The binder covered a mostly helical surface of a nucleotidyltransferase from Candidatus Gottesmanbacteria, where leucines and a tryptophan lay among lysines, arginines and a few acidic residues. Nothing described here was made or assayed: structures and binding outcomes alike are computed.

Target sequence: MENPLKEKTTKQYQDLQKAIARLKETLALPPTRVHKDATIKRFELCFELAWKLLQSVCRLEGSESVGIRTIIRSAAQLEVIDDPSAWMSLLDARNETVHMYNESVADKVYEQTKNLVPLVEALLRKTEEILTNESIDQTR

Starting minibinder, 66 residues: QEPISREEFAALAKELYDSNDLFDNAEEVAKKYEAIVEKYPGYPKPESEDDAITYVATVAVRADDQ

The two are predicted to dock like this:
């Protein structure tokens, strides 16, 4: 019998892996306006996928939190993430994307997108650790 | 040309998100999303596959946010 939460978490993990690779791709380009706009778009996707993965990982660890800020705090308590303040700052950056018509706001958000990369990479490593442990138990 | 409600739009985007590999099926996801968003005036229309994937995920994820 399949574990639906584990299957959902695995899909979210795989999607986030692809999303962060695409964000890193545009971050490596010269910071023209077009490239910054593409980077911010990929940041939005990465962030949305990342906090849904955080929610699913917390559920695997026995926590049923609702709301992005509560999920970030729970993830820190569960040691799924190390730096909840950094995640809260990126949530603020994600919320600022609605004002991207303002070039100064766009430039500020662009610089903040760089900070998402190490946070997501750490989350992916933690998720893999958790999923592998559950896989090993189920196989035996 | 019949518009759909916000609730129908969110449900369709979520179904598209849940049913597909966003990146492995990006072209198909984008085509289906364009057909959906055409029925919901006022939501931004995608200008690329990256736009479409981002909007699908954003609408679907926001629909689950309580």
């Amino acid at each position: 019998m399949e574990n639906p939460l584990k299957e959902k978490t695995t899909k979210q993990y795989q999607d986030l892996q692809k999303a962060i690779a695409r964000l890193k791709e545009t971050l490596a380009l010269p910071p023209t306006r077009v490239h910054k706009d593409a980077t911010i778009k990929r940041f939005e996707l990465c962030f949305e996928l990342a906090w849904k993965l955080l929610q699913s990982v917390c559920r695997l660890e026995g926590s049923e939190s609702v709301g992005i800020r509560t999920i970030i705090r729970s993830a820190a308590q569960l040691e799924v993430i190390d730096d909840p303040s950094a995640w809260m700052s990126l949530l603020d950056a994600r919320n600022e994307t609605v004002h991207m018509y303002n070039e100064s706001v766009a430039d500020k958000v662009y610089e903040q997108t760089k900070n998402l990369v190490p946070l997501v990479e750490a989350l992916l490593r933690k998720t893999e650790e958790i999923l592998t442990n559950e896989s090993i138990d189920q196989t035996r | 040309q019949e518009p759909i409600s916000r609730e129908e739009f969110a449900a369709l985007a979520k179904e598209l998100y849940d049913s597909n590999d966003l990146f492995d099926n990006a072209e198909e996801v984008a085509k289906k999303y364009e057909a959906i968003v055409e029925k919901y005036p006022g939501y931004p229309k995608p200008e690329s596959e990256d736009d479409a994937i981002t909007y699908v995920a954003t609408v679907a994820v926001r629909a689950d946010d309580q």

In the starting model, a binder loop placed Phe23 against the target's Ala19, Leu45 and Leu49, with Asp24 paired to target Lys18. The binder's third helix ran alongside, its Asp50 and Asp51 meeting the target's Arg22, Arg42 and Lys41. Farther along, binder residues 61 to 65 faced the target's Glu48, Trp51, Lys52 and Arg94. Each candidate carried binder mutations made on the best design so far and was compared with it.

## Candidate 1: F23Y/R62H

F23Y/R62H was predicted to impair binding. Binder Phe23 had nestled among the target's Asp15, Lys18, Ala19, Arg22, Leu45 and Leu49, while Arg62, on the third helix, had formed a salt bridge with target Glu48. Tyrosine may have pushed a hydroxyl into a snug site, and histidine is shorter than arginine and usually neutral. The variant could not be placed reliably, and either mutation could have been responsible.

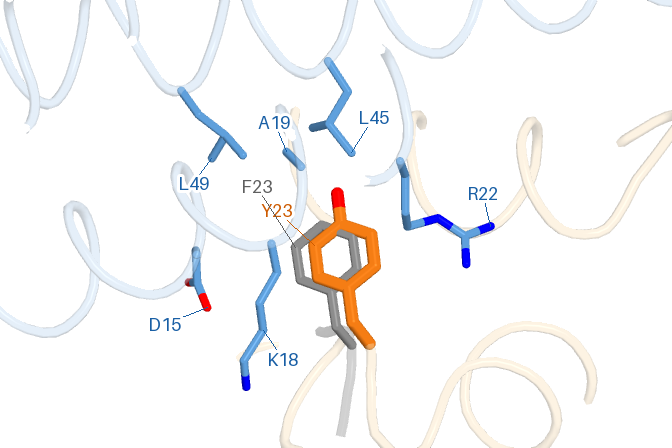
F23Y beside target Asp15, Lys18, Ala19, Arg22, Leu45 and Leu49, with the old side chain gray, the new one orange and target residues blue. Only one of the repeated predictions is pictured each time, with dashes for its possible hydrogen bonds; the text counts only contacts that most of the models share.

## Candidate 2: D21N/D65N

With D21N/D65N, the modelled interface was essentially unchanged. Both mutations neutralized loop residues of the binder. Asn21 only grazed the target, as Asp21 had, and Asn65 kept the contact with target Trp51. Neither aspartate had been in a salt bridge, which may explain why their charges were dispensable. The starting design was retained.

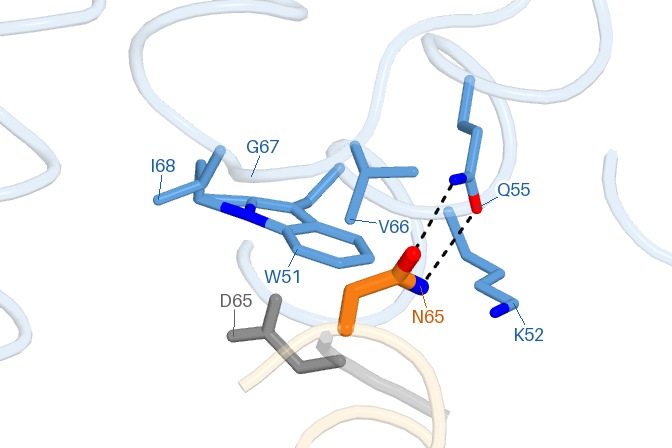
D65N near target Trp51, Lys52 and Ile68.

## Candidate 3: F23D/D64E

The modelled interface deteriorated with F23D/D64E, and no dependable binding mode emerged. Aspartate replaced the binder's Phe23 ring with a small charged group, poorly suited to the target's leucines and to nearby Asp15. That seems a likelier cause than lengthening binder Asp64, the partner of target Lys52, although the two were not separated.

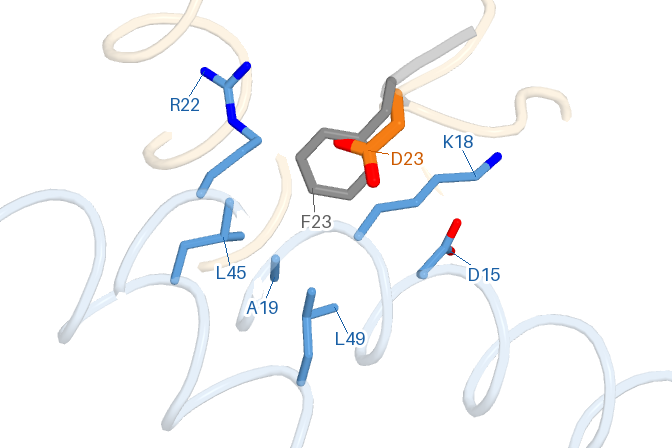
F23D laid onto the earlier design's pose, among target Asp15, Ala19, Leu45 and Leu49.

## Candidate 4: D24T/V61I

D24T/V61I left predicted binding about where it was and was not kept. Binder Thr24 gave up the salt bridge to target Lys18, and Ile61 touched the same target residues as valine had: Glu48, Trp51 and Lys52. The bridge from binder Asp64 to Lys52 also disappeared. Either these ion pairs contributed little, or the extra carbon at position 61 offset their loss.

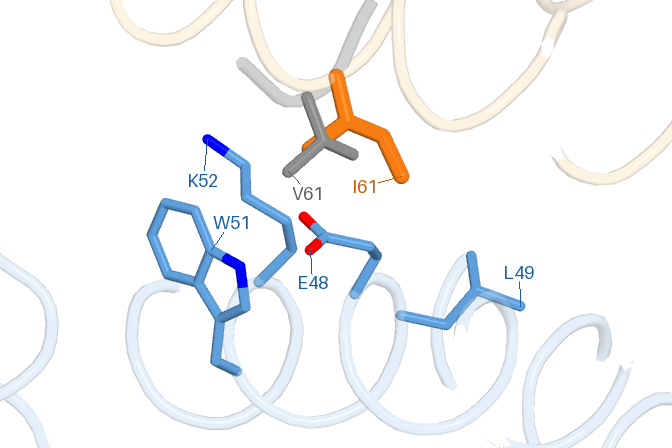
V61I beside target Glu48, Leu49, Trp51 and Lys52.

## Candidate 5: D50E/D65E

D50E/D65E was predicted to stabilize the complex. On the binder's third helix, Glu50 preserved the salt bridges to target Arg22 and Arg42. Glu65 still lay against target Trp51, but now also reached Ile68 and formed a salt bridge with Arg94. These new contacts suggest that the longer side chain at 65 helped, though glutamate's greater helix propensity at 50 could also have mattered. This became the best design so far.

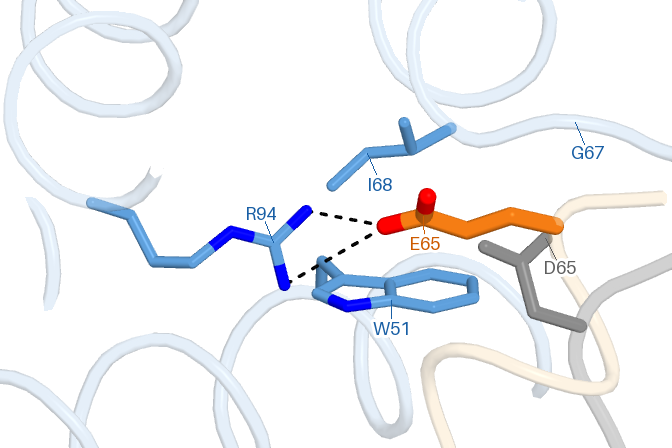
D65E with target Trp51, Gly67, Ile68 and Arg94.

## Candidate 6: Y17R/R62L

Y17R/R62L was predicted to impair binding severely, leaving the binder's position uncertain. Tyr17, on its first helix, had rested against target Leu49, and arginine brought positive charge toward an already lysine-rich surface. Leucine at 62 could not replace the salt bridge to target Glu48. Both were plausible liabilities.

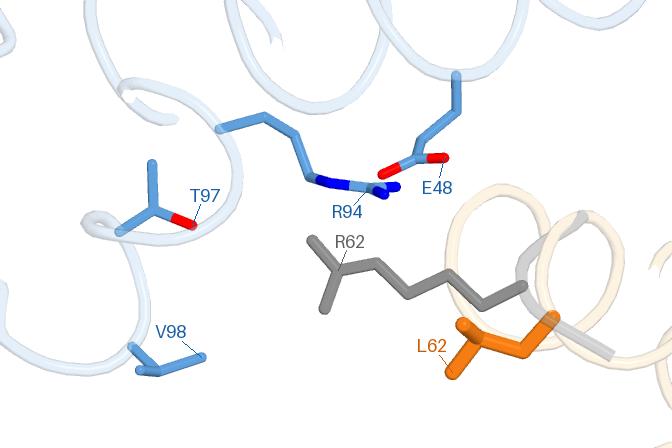
R62L laid onto the earlier design's pose, near target Glu48 and Arg94.

## Candidate 7: R62Q

On its own, R62Q was predicted to destabilize the complex. Binder Arg62 had paired with target Glu48 while lying against target Arg94, so a neutral glutamine might have relieved repulsion between the arginines. Instead, the model no longer settled on a trustworthy arrangement. The salt bridge and the long side chain's packing apparently outweighed the cost of neighbouring positive charges.

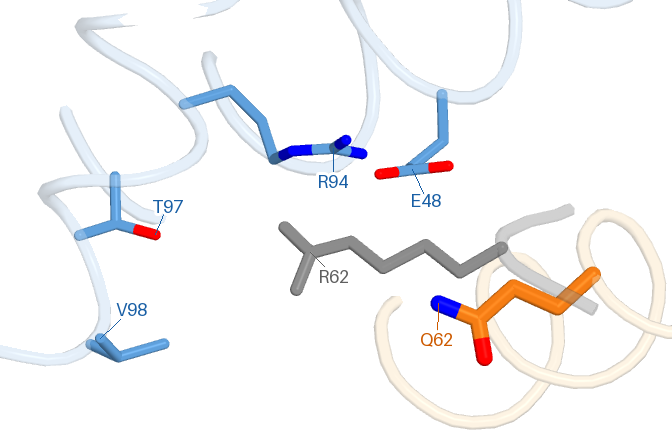
R62Q near target Glu48, Arg94, Thr97 and Val98.

## Candidate 8: D18T/R62S

The modelled interface deteriorated sharply with D18T/R62S, and the docking became unreliable. Binder Asp18 had only brushed target Lys11, although a branched threonine could have unsettled the first helix. Serine at 62 offered neither charge nor reach toward target Glu48, making it the more obvious suspect.

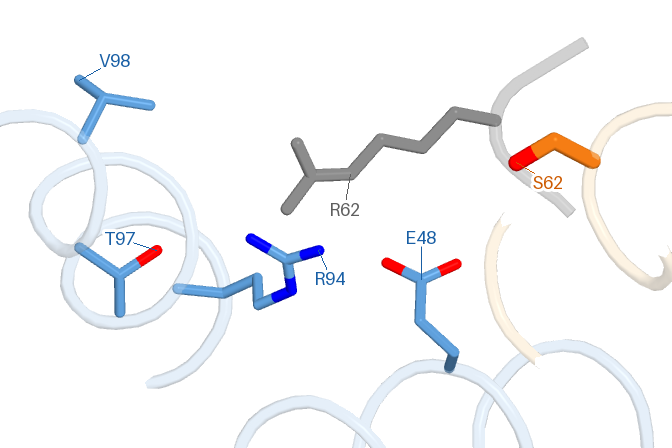
R62S near target Glu48, Arg94, Thr97 and Val98.

## Candidate 9: Y17V/V61Y

Y17V/V61Y was predicted to improve binding greatly. Binder Tyr61 presented a broad ring to target Glu48, Trp51 and Lys52, the same neighbours valine had touched. Val17 lost the contact with target Leu49 but made a backbone hydrogen bond to Lys11, and binder Leu22 gained packing and a backbone hydrogen bond with target Asp15.

The ring may have covered the tryptophan and the lysine's aliphatic stem more fully, while the smaller residue at 17 let the loop settle closer. Neither mutation was tested alone, and both were carried forward.

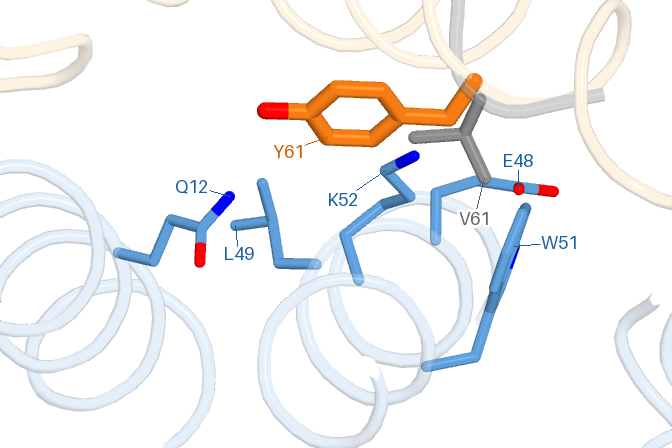
V61Y among target Gln12, Glu48, Leu49, Trp51 and Lys52.

## Candidate 10: V17F/R62G

For V17F/R62G, the prediction was a strongly destabilized complex, with no well-defined placement. Phenylalanine restored bulk at binder position 17, possibly crowding the newly added Tyr61. Glycine removed the side chain that had engaged target Glu48 and Arg94, and it also tends to weaken helices.

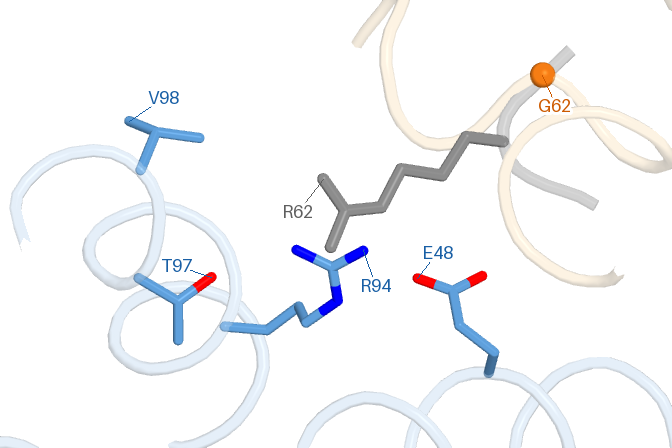
R62G near target Glu48, Arg94, Thr97 and Val98.

## Candidate 11: D24P/R62N

Predicted binding was heavily impaired by D24P/R62N, and the new contacts could not be trusted. Proline removed the charge that paired with target Lys18 and restricted the binder's backbone next to Phe23. Asparagine at 62 was short and neutral, a poor substitute opposite target Glu48. Since Thr24 had been tolerated earlier, losing the Lys18 bridge was probably not the main cause.

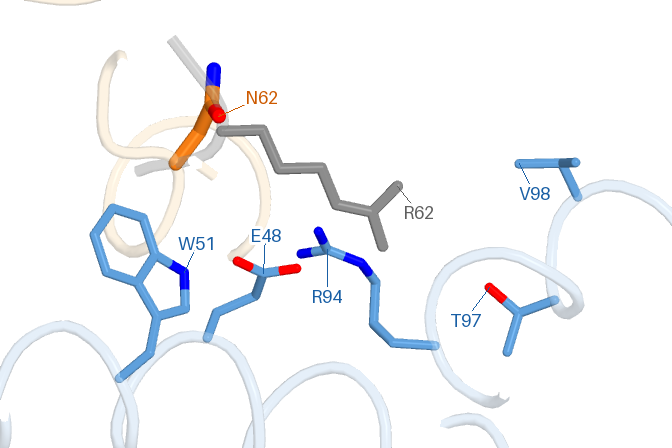
R62N laid onto the earlier design's pose, near target Glu48, Trp51 and Arg94.

## Candidate 12: L22M/R62Q

With L22M/R62Q, the modelled interface deteriorated badly and lost its defined geometry. Binder Leu22 had lain against target Asp15, and a more flexible methionine may have fitted less well. Glutamine at 62 had already been unfavorable alone, however, so this result said little about methionine.

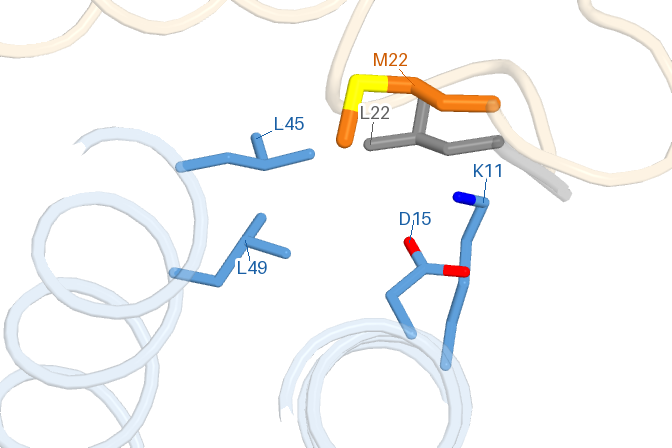
L22M beside target Lys11, Asp15, Leu45 and Leu49.

## Candidate 13: A57L/E65D

A57L/E65D was predicted to destabilize the complex substantially. On the third helix, Leu57 reached target Leu45 and Leu49, where alanine had merely skimmed Leu45. Asp65 kept the bridge to target Arg94 and contact with Ile68, but lost Trp51.

Elsewhere, binder Val17 and Asn20 lost their backbone hydrogen bonds to target Lys11, and binder Asp21 switched its salt bridge from Lys18 to Lys11. Leucine may have been bulky enough to displace this loop, though shortening residue 65 could also have contributed.

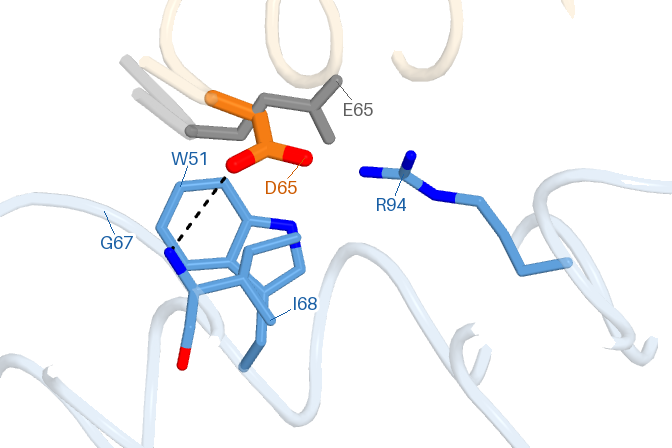
E65D with target Trp51, Gly67, Ile68 and Arg94.

## Candidate 14: F23Y/A57R

A large impairment of binding was predicted for F23Y/A57R, with no convincing docked arrangement. Tyrosine again added a hydroxyl to the binder's closely surrounded Phe23 ring, while arginine at 57 put a long, charged side chain beside target Leu45. Both introduced polarity into the hydrophobic center, and their effects could not be disentangled.

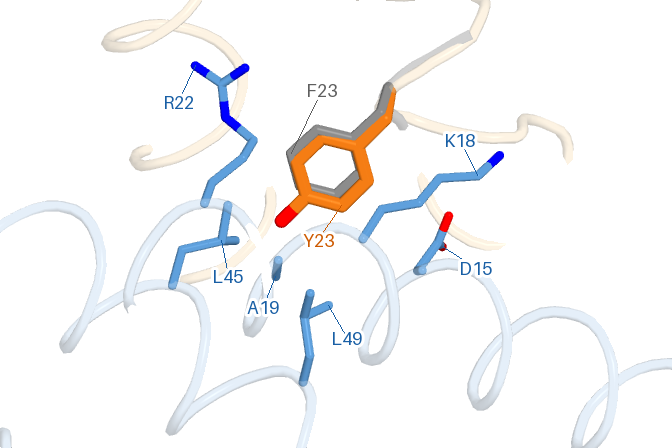
F23Y laid onto the earlier design's pose, among target Asp15, Lys18, Ala19, Arg22, Leu45 and Leu49.

## Candidate 15: A57V

The modelled interface improved with A57V alone. Where the binder's alanine had scarcely reached target Leu45, valine fitted against Leu45, Glu48 and Leu49. Its two extra methyl groups probably filled a small gap without the loop disturbance seen in the leucine-containing candidate. Val57 joined the best design so far.

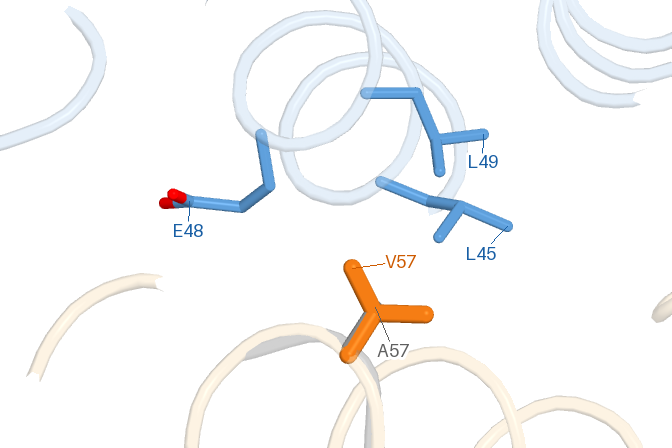
A57V against target Leu45, Glu48 and Leu49.

## Candidate 16: D64W/E65Y

D64W/E65Y was predicted to destabilize the complex markedly. Binder Asp64 had paired with target Lys52, and Glu65 had engaged Trp51, Ile68 and Arg94, but neither aromatic replacement held a persistent contact. The binder shifted, and its Val57 and Arg62 lost their packing against target Glu48 and Arg94, respectively. This basic edge of the site apparently suited carboxylates better than large rings.

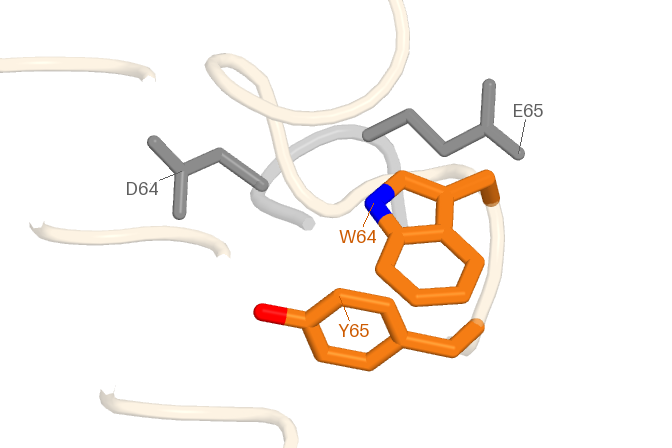
E65Y and D64W, with the old binder laid onto the new pose and no target residue close enough to be drawn.

## The resulting design

The best design overall was candidate 15, which carried Y17V/D50E/A57V/V61Y/D65E. It was predicted to bind far better than the starting design, and its interface was modelled with confidence.

Final sequence: QEPISREEFAALAKELVDSNDLFDNAEEVAKKYEAIVEKYPGYPKPESEEDAITYVVTVAYRADEQ

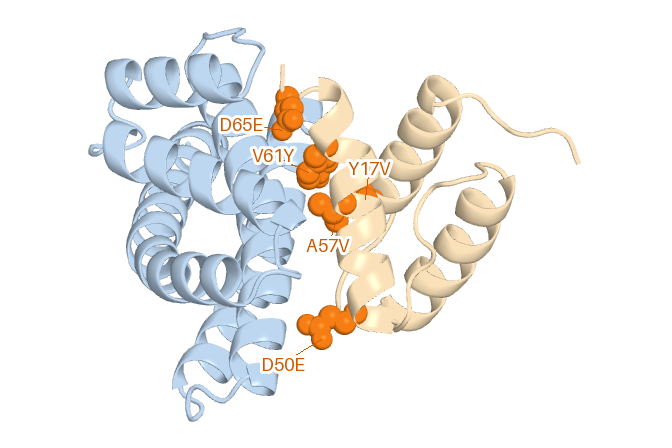
The whole final complex, with the target pale blue, the binder pale orange and the side chains that differ from the start shown as orange spheres.

## What the target wants

The predictions favored a closely fitted hydrophobic center over the target's Leu45 and Leu49: phenylalanine at binder position 23, valine at 57, and tyrosine at 61 extending toward Trp51 and Lys52. Tyr61 was favorable together with Val17, in a design whose first helix and loop made backbone hydrogen bonds to target Lys11 and Asp15. Of these mutations, only Val57 was shown to help by itself.

Around that center, the models favored complementary charge. Binder Glu50 met target Arg22 and Arg42, Asp51 met Lys41, and Glu65 met Arg94 while touching Trp51 and Ile68. The bridges from binder Asp24 and Asp64 appeared more dispensable. Arginine at 62, paired with target Glu48, was the clearest residue to preserve, since every candidate lacking it was predicted to bind less well.

The predictions argued against replacing Arg62 and, more tentatively because the mutations came in pairs, against polar groups at 23, leucine or arginine at 57, and large aromatics at 64 and 65.